A phenylalanine projecting from a β-strand lies at the centre of the site considered here, on a LytTR family transcriptional regulator from Spirosoma validum. The binder is a helical minibinder of 63 residues. All structures, and all judgements of stronger, weaker or unchanged binding, come from computation rather than experiment.

Target sequence: MKAVGKVFTYKPAVPLTSPLAAEEPFLFVKEDRQLIRVSLREIISLESLRDYVKITTSTQQIVTRQTLGYYEELLPGEQFLRIHRSFIVAKAKIISMTESRINVPGQMLPIGRYYKPRVLEQLQVRELL

Starting design: SASEAASPTLFRFFMLVLQGAMTKADADELRRAFRAFLKDPGVNPVYKRQIREALKELKAMEQ

The two are predicted to dock like this:
Amino acid sequence: MKAVGKVFTYKPAVPLTSPLAAEEPFLFVKEDRQLIRVSLREIISLESLRDYVKITTSTQQIVTRQTLGYYEELLPGEQFLRIHRSFIVAKAKIISMTESRINVPGQMLPIGRYYKPRVLEQLQVRELL
Amino acid sequence: SASEAASPTLFRFFMLVLQGAMTKADADELRRAFRAFLKDPGVNPVYKRQIREALKELKAMEQ
């Protein structure tokens, strides 16, 4: 009898525009000698630390030897946004923003001047008449 | 489905690399599977991006 992980008498409502919603995509990230599966949904931010990237999720921080540019190309632009030479954020985790900063859980991150036009466009900050 | 097989195949690739245990037969099998996944529109683009990076690494190993 198999009740493990599936105590569901309820079917999740899944949008028709998400044919892969049954399997959420993840990254394989190497930290030291471990391979870690990181769900995109859990990622809050990525920070450049010299030769490493620190990935902050809802439950942990993972440090991996990579560039931020590598992740900028790897992560879907619909879900992630580079806001600074040192930061990428998950759009769904943005709590609030100002002209110069973006607030995500546990972090207030600067918006780089070079990145500001794209940040405003990608977050659909609409011009008020 | 075929799209659900992409993540276990990526896991196998990364584990073989991490352990330094990749054989030529493993590499040939992985390359073939990865190329098929890239042609499958049902495979999540996030997995396809990781597969492309994996294929670059496999190519370097086989030369």

That phenylalanine is target Phe28. In the starting design, binder helix 1 covers it along with target Phe26 and Leu35. Helix 3 reaches target Pro25, Tyr70 and Leu74, and its Gln50 hydrogen-bonds to the backbone of target Phe26 and Phe28. Each variant is built from the running best, initially the starting design, and compared with it.

## Variant 1: S7I

Binder Ser7, in helix 1, rests against target Phe26. Replacing it with isoleucine is predicted to weaken binding greatly. No reliable complex emerges, and the contacts do not explain why a hydrophobic side chain fares so poorly beside an aromatic ring. The starting design stays.

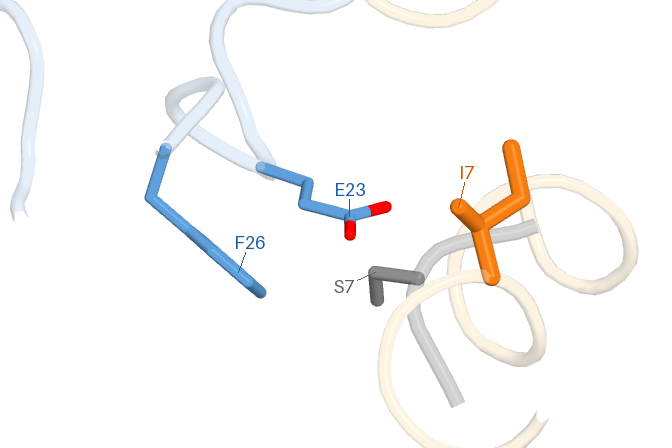
S7I laid onto the earlier pose near target Glu23 and Phe26, with the old side chain gray, the new one orange and target residues blue. Dashes in these pictures mark polar contacts in a single prediction; the description keeps to bonds found in a majority of the models.

## Variant 2: F14L, V46I, R49D

Binder Phe14 contacts target Phe28 and Leu35. In helix 3, Val46 meets target Pro25, Leu40 and Pro76, while Arg49 lies against target Leu74 and hydrogen-bonds to its backbone. The variant underperforms severely in silico and is discarded. Its placement is uncertain. Aspartate cannot donate arginine's hydrogen bond, which may contribute, but the substitutions are not tested separately.

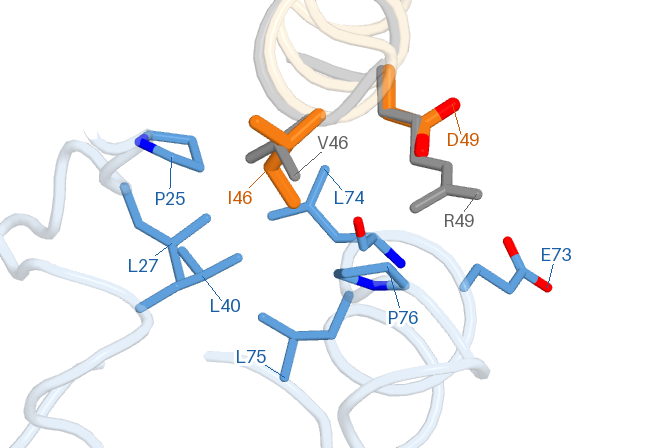
V46I and R49D laid onto the earlier pose, among target Pro25, Leu40, Leu74 and Pro76.

## Variant 3: L10Q, R49K

Binder Leu10, in helix 1, touches target Phe28, and binder Arg49 engages target Leu74. The predicted effect of replacing both is strongly negative, so the running best stands. No dependable pose results. Glutamine may be too polar for the ring, or lysine a poor stand-in for arginine's broader guanidinium group.

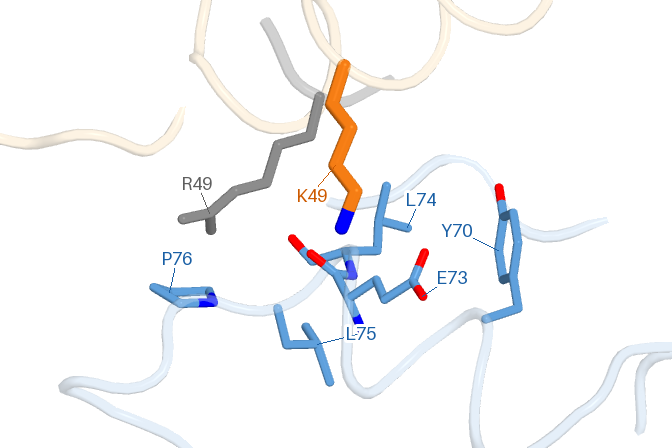
R49K laid onto the earlier pose, beside target Glu73, Leu74 and Pro76.

## Variant 4: L18I, A36K, E53Q

Binder Leu18, in helix 1, contacts target Lys30, Arg33 and Gln34. Ala36, in helix 2, has no steady target contact, and Glu53, in helix 3, rests on target Tyr70. This variant outperforms the starting design in silico and becomes the running best.

Ile18 exchanges target Gln34 for Leu35, Gln53 keeps the tyrosine contact, and Lys36 gains no steady partner. Hydrophobic packing on Leu35 may help, as may removing a negative charge near target Glu73, but no single substitution can be credited.

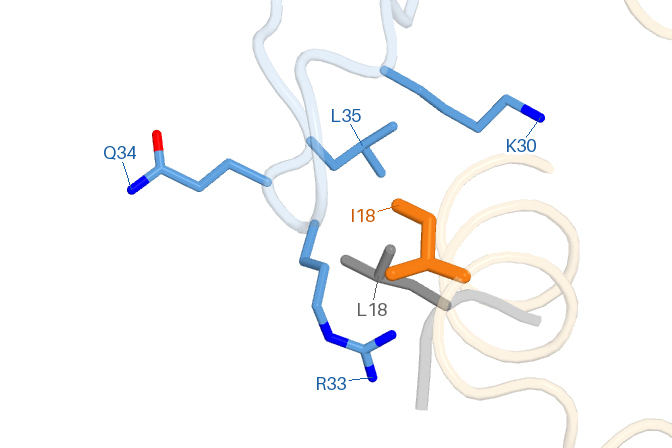
L18I with target Lys30, Arg33, Gln34 and Leu35.

## Variant 5: S7I, F14H

In the running best, binder Ser7 touches target Phe26, and binder Phe14 touches target Phe28, Lys30 and Leu35. Together the substitutions are predicted to strengthen binding, and both are carried forward.

Ile7 spans target Phe26 and Phe28, while His14 keeps Phe28 and Leu35 but leaves Lys30. Binder Tyr47 also gains a hydrogen bond to the target Phe26 backbone. Since S7I alone fares badly in the starting design, its value seems to depend on context, supplied either by the smaller ring at position 14 or by the substitutions of variant 4.

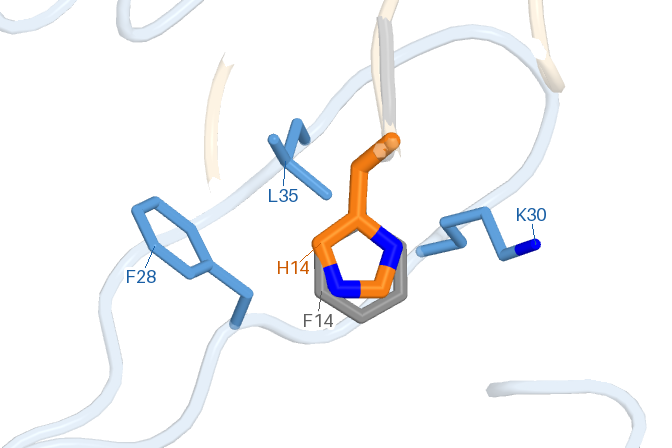
F14H with target Phe28, Lys30 and Leu35, the old binder laid onto the new pose.

## Variant 6: N44F, Y47W

Binder Asn44, in a loop, only grazes target Pro25. Tyr47, in helix 3, lies against target Pro25 and Phe26 and bonds to the latter's backbone. Enlarging both is predicted to weaken binding sharply, and neither substitution is kept. The binder cannot be placed reliably, perhaps because tryptophan lacks the tyrosine hydroxyl or because the added bulk crowds Pro25.

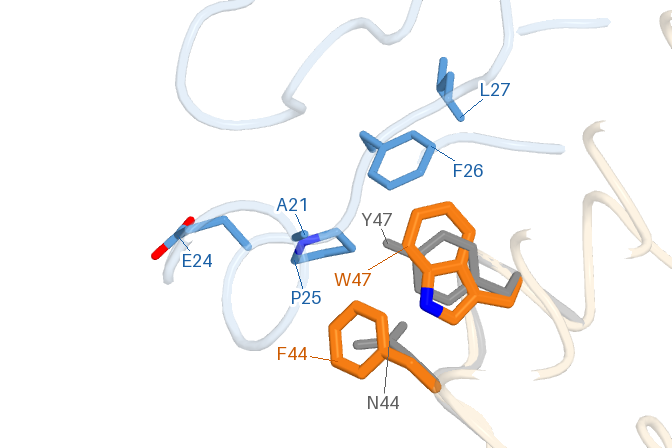
Y47W and N44F laid onto the earlier pose, near target Glu24, Pro25 and Phe26.

## Variant 7: Y47V, Q53M

Binder Tyr47, with its contacts to target Pro25 and Phe26, is replaced along with binder Gln53, which leans on target Tyr70. In silico the variant underperforms by a wide margin and is set aside. There is no trustworthy pose. Valine offers neither ring nor hydroxyl, a plausible cause, although methionine may share responsibility.

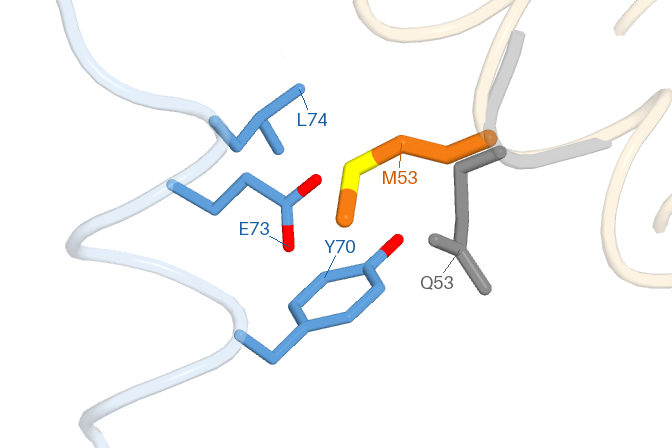
Q53M with target Tyr70, Glu73 and Leu74.

## Variant 8: H14Y

Binder His14 sits against target Phe28 and Leu35. With tyrosine here the predicted effect is negative, and histidine stays.

Tyr14 holds no steady contact and the binder shifts. Its Ile7, Leu10 and Phe11 lose target Phe26, Phe28 and Leu35, respectively, while its Pro8 and Tyr47 move onto Phe28 and its Met15 onto target Lys30. As both phenylalanine and histidine fit this position, tyrosine's extra hydroxyl may exceed the available room.

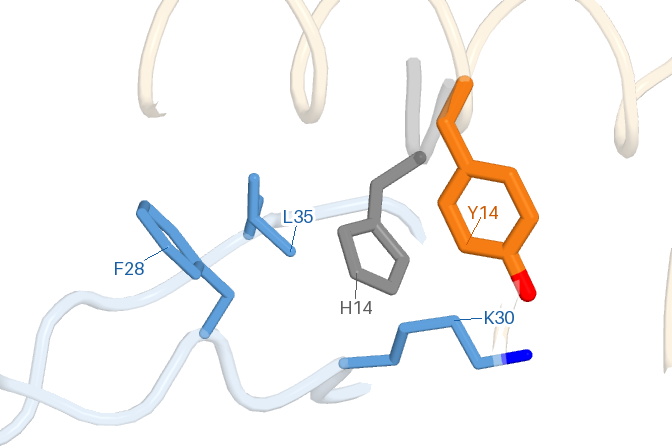
H14Y with target Phe28, Lys30 and Leu35.

## Variant 9: I7S, I18L, Q19E

Binder Ile7 covers target Phe26 and Phe28, and binder Ile18 meets target Lys30, Arg33 and Leu35. Both revert to their starting identities, while neighbouring Gln19, which brushes target Arg33, becomes glutamate. The combination underperforms in silico and is not adopted.

Ser7 reaches only Phe26, Leu18 only Arg33, and Glu19 finds no steady partner despite the nearby positive charge. Binder Tyr47 also loses its hydrogen bond. This suggests that one or both isoleucines help seat the binder, though Q19E confounds the comparison.

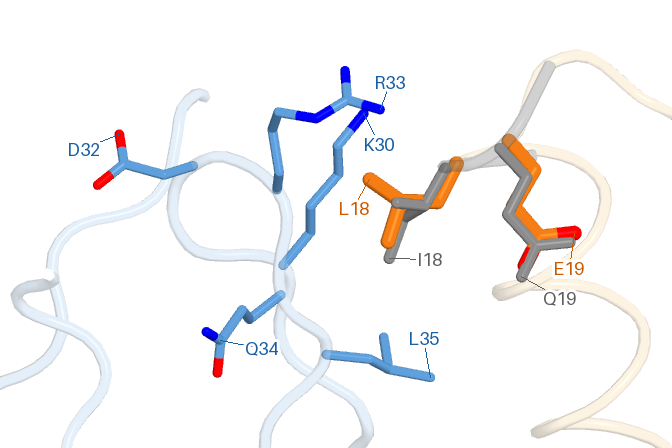
I18L and Q19E near target Lys30, Asp32, Arg33 and Leu35.

## Variant 10: F11H

Binder Phe11, in helix 1, lies on target Phe28 and Leu35. Histidine in its place is predicted to strengthen binding, giving a new running best. His11 touches the same residues, so the contacts alone do not explain the gain. A smaller, more polar ring may preserve the packing while better suiting a partly exposed position.

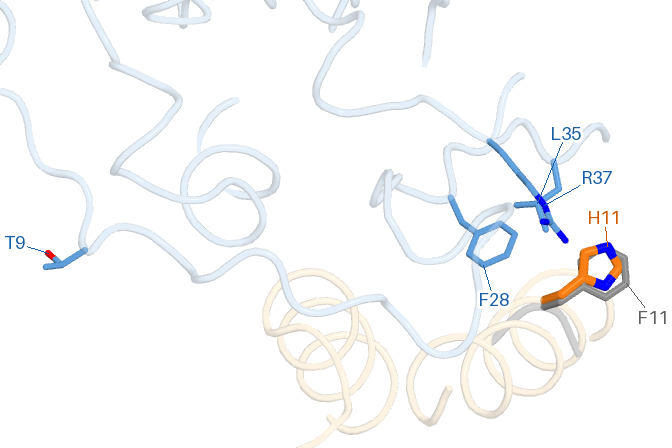
F11H with target Thr9, Phe28, Leu35 and Arg37.

## Variant 11: L10E, E57G

Binder Leu10 contacts target Phe28, whereas binder Glu57 only skims target Lys30 and Tyr70. The pair has a large negative predicted effect and is dropped. No well-defined complex results. A charge against Phe28 is probably costly, consistent with the polar substitution in variant 3, but glycine may also destabilise helix 3.

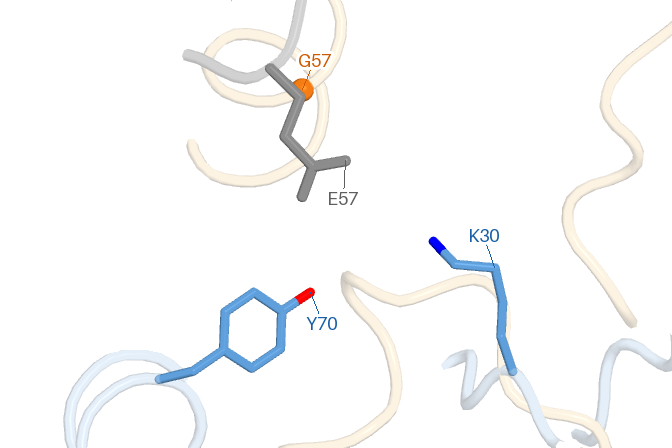
E57G laid onto the earlier pose, near target Lys30 and Tyr70.

## Variant 12: Y47Q

Here binder Tyr47, the partner of target Pro25 and Phe26, changes alone. The substitution is predicted to weaken binding greatly, and tyrosine is retained. The variant has no reliable pose. Glutamine can form hydrogen bonds, so that ability alone appears insufficient; the ring probably both provides packing and positions the hydroxyl.

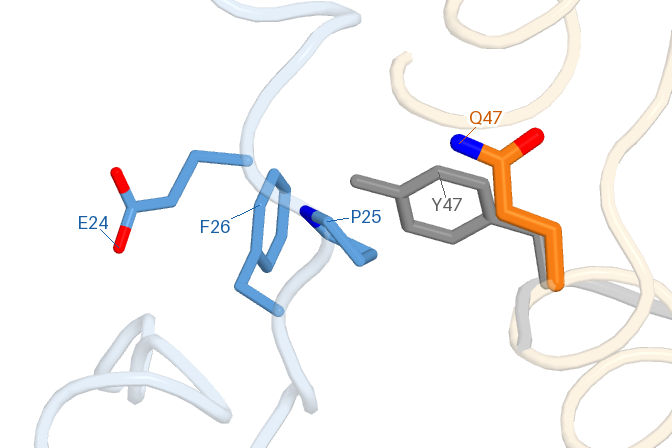
Y47Q laid onto the earlier pose, with target Glu24, Pro25 and Phe26.

## Variant 13: E4Q

Binder Glu4, early in helix 1, makes no lasting contact with the target. The predicted effect of glutamine is about neutral, and the running best is unchanged. Gln4 is equally unengaged, which suggests that this charge matters little.

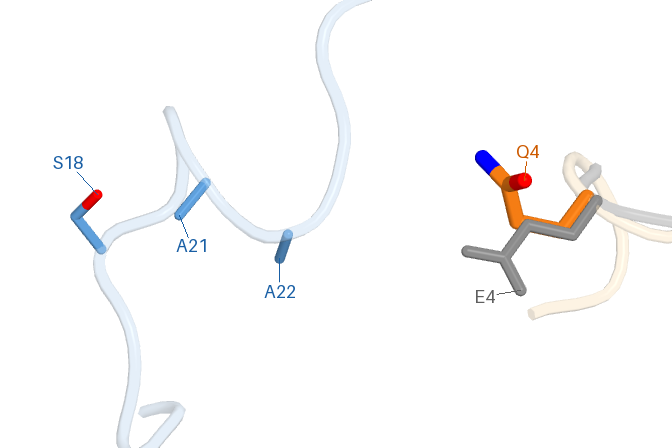
E4Q with target Ser18, Ala21 and Ala22.

## Variant 14: H11N

Binder His11 rests on target Phe28 and Leu35. The asparagine variant underperforms heavily in silico and is rejected. It cannot be positioned with confidence. Since phenylalanine and histidine both pack here, the position seems to need a ring's size and flat surface, which a small amide lacks.

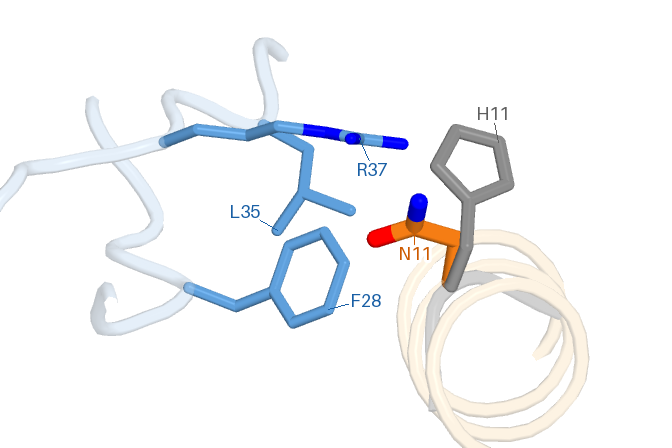
H11N laid onto the earlier pose, with target Phe28, Leu35 and Arg37.

## Variant 15: I7L, H14K

Binder Ile7 contacts target Phe26 and Phe28, and binder His14 contacts target Phe28 and Leu35. These substitutions are predicted to weaken binding severely, so both are discarded. The pose is unresolved. Lysine puts a flexible, charged chain against hydrophobic residues, and leucine branches differently from isoleucine; either could disturb the fit.

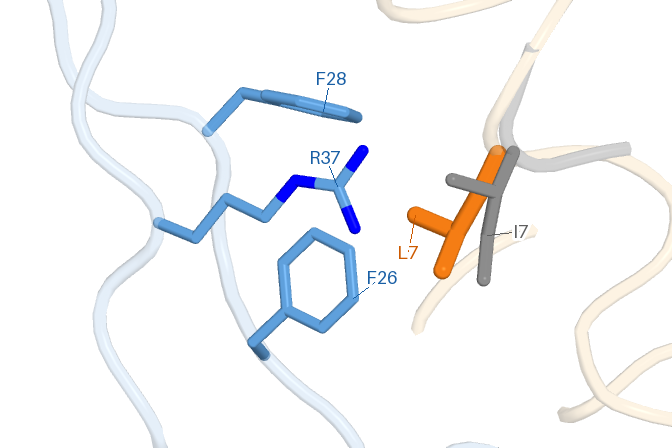
I7L laid onto the earlier pose, with target Phe26, Phe28 and Arg37.

## Variant 16: R49W

In the running best, binder Arg49 lies along target Leu74 and Pro76. For tryptophan the predicted effect is strongly negative, and arginine remains. Trp49 touches the same residues, leaving the loss unexplained by contacts. Positive charge near target Glu73 and Glu78 may matter, although variant 3, which keeps that charge alongside L10Q, also fares poorly.

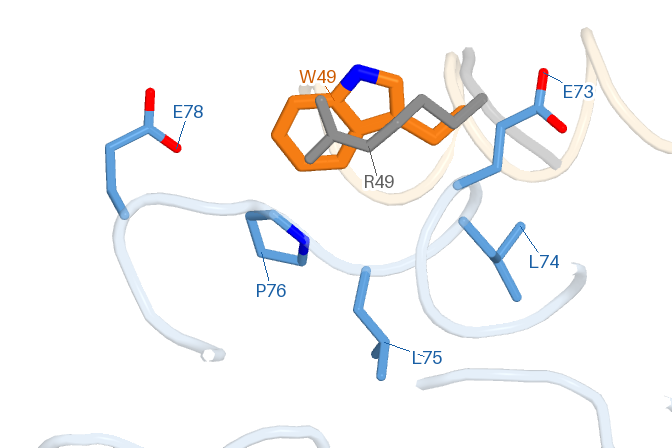
R49W with target Glu73, Leu74, Pro76 and Glu78.

## Variant 17: E4N, H14K

Binder Glu4 has no steady partner, while binder His14 lies against target Phe28 and Leu35. The variant greatly underperforms the running best in silico and is not kept. No credible pose emerges. Because position 4 tolerates glutamine and variant 15 shares H14K, lysine is the likelier cause, though it is never tested alone.

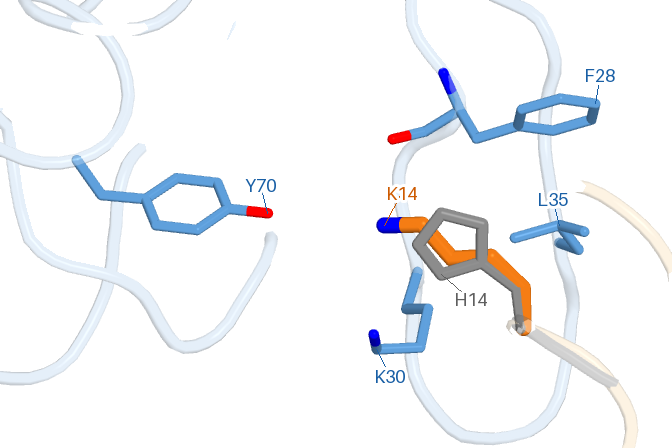
H14K laid onto the earlier pose, with target Phe28, Lys30, Leu35 and Tyr70.

## The final design

The overall best is variant 10, which carries S7I, F11H, F14H, L18I, A36K and E53Q. It far outperforms the starting design in silico, and its interface is predicted with confidence.

Final sequence: SASEAAIPTLHRFHMLVIQGAMTKADADELRRAFRKFLKDPGVNPVYKRQIRQALKELKAMEQ

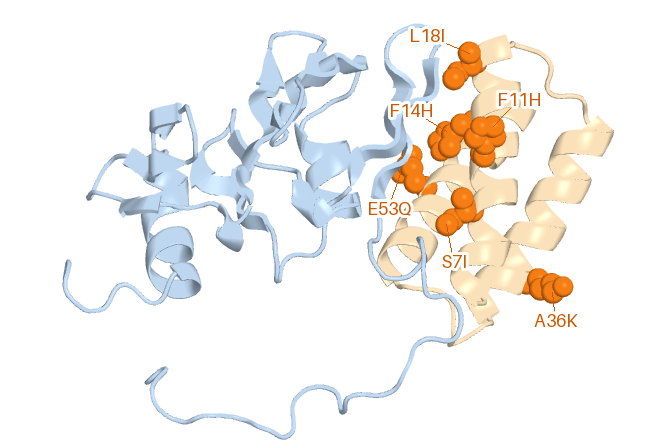
The final complex, with the target pale blue, the binder pale orange and side chains that differ from the start as orange spheres.

## What the target wants

Over target Phe26, Phe28 and Leu35, the predictions favor a closely fitted helical face. Binder Ile7, Leu10, Met15 and Ile18 supply hydrophobic packing, although Ile7 is favored only in combination with other substitutions. Positions 11 and 14 suit compact rings, with histidine at both in the best design. Asparagine at 11 and tyrosine at 14 are disfavored, as probably are lysine at 14 and polar residues at 10.

On helix 3, the predictions favor tyrosine at 47, which combines ring packing with a hydrogen bond to the target backbone, and arginine at 49, beside target Leu74 and Pro76. Binder Val46 covers target Pro25 and Leu40, and binder Gln53 meets target Tyr70. Binder Gln50 bonds to the target strand and binder Lys56 forms a salt bridge with target Glu73, though neither is tested by substitution. Replacing Tyr47 or Arg49 is best avoided, since every variant that does so, alone or in combination, is predicted to bind far more weakly.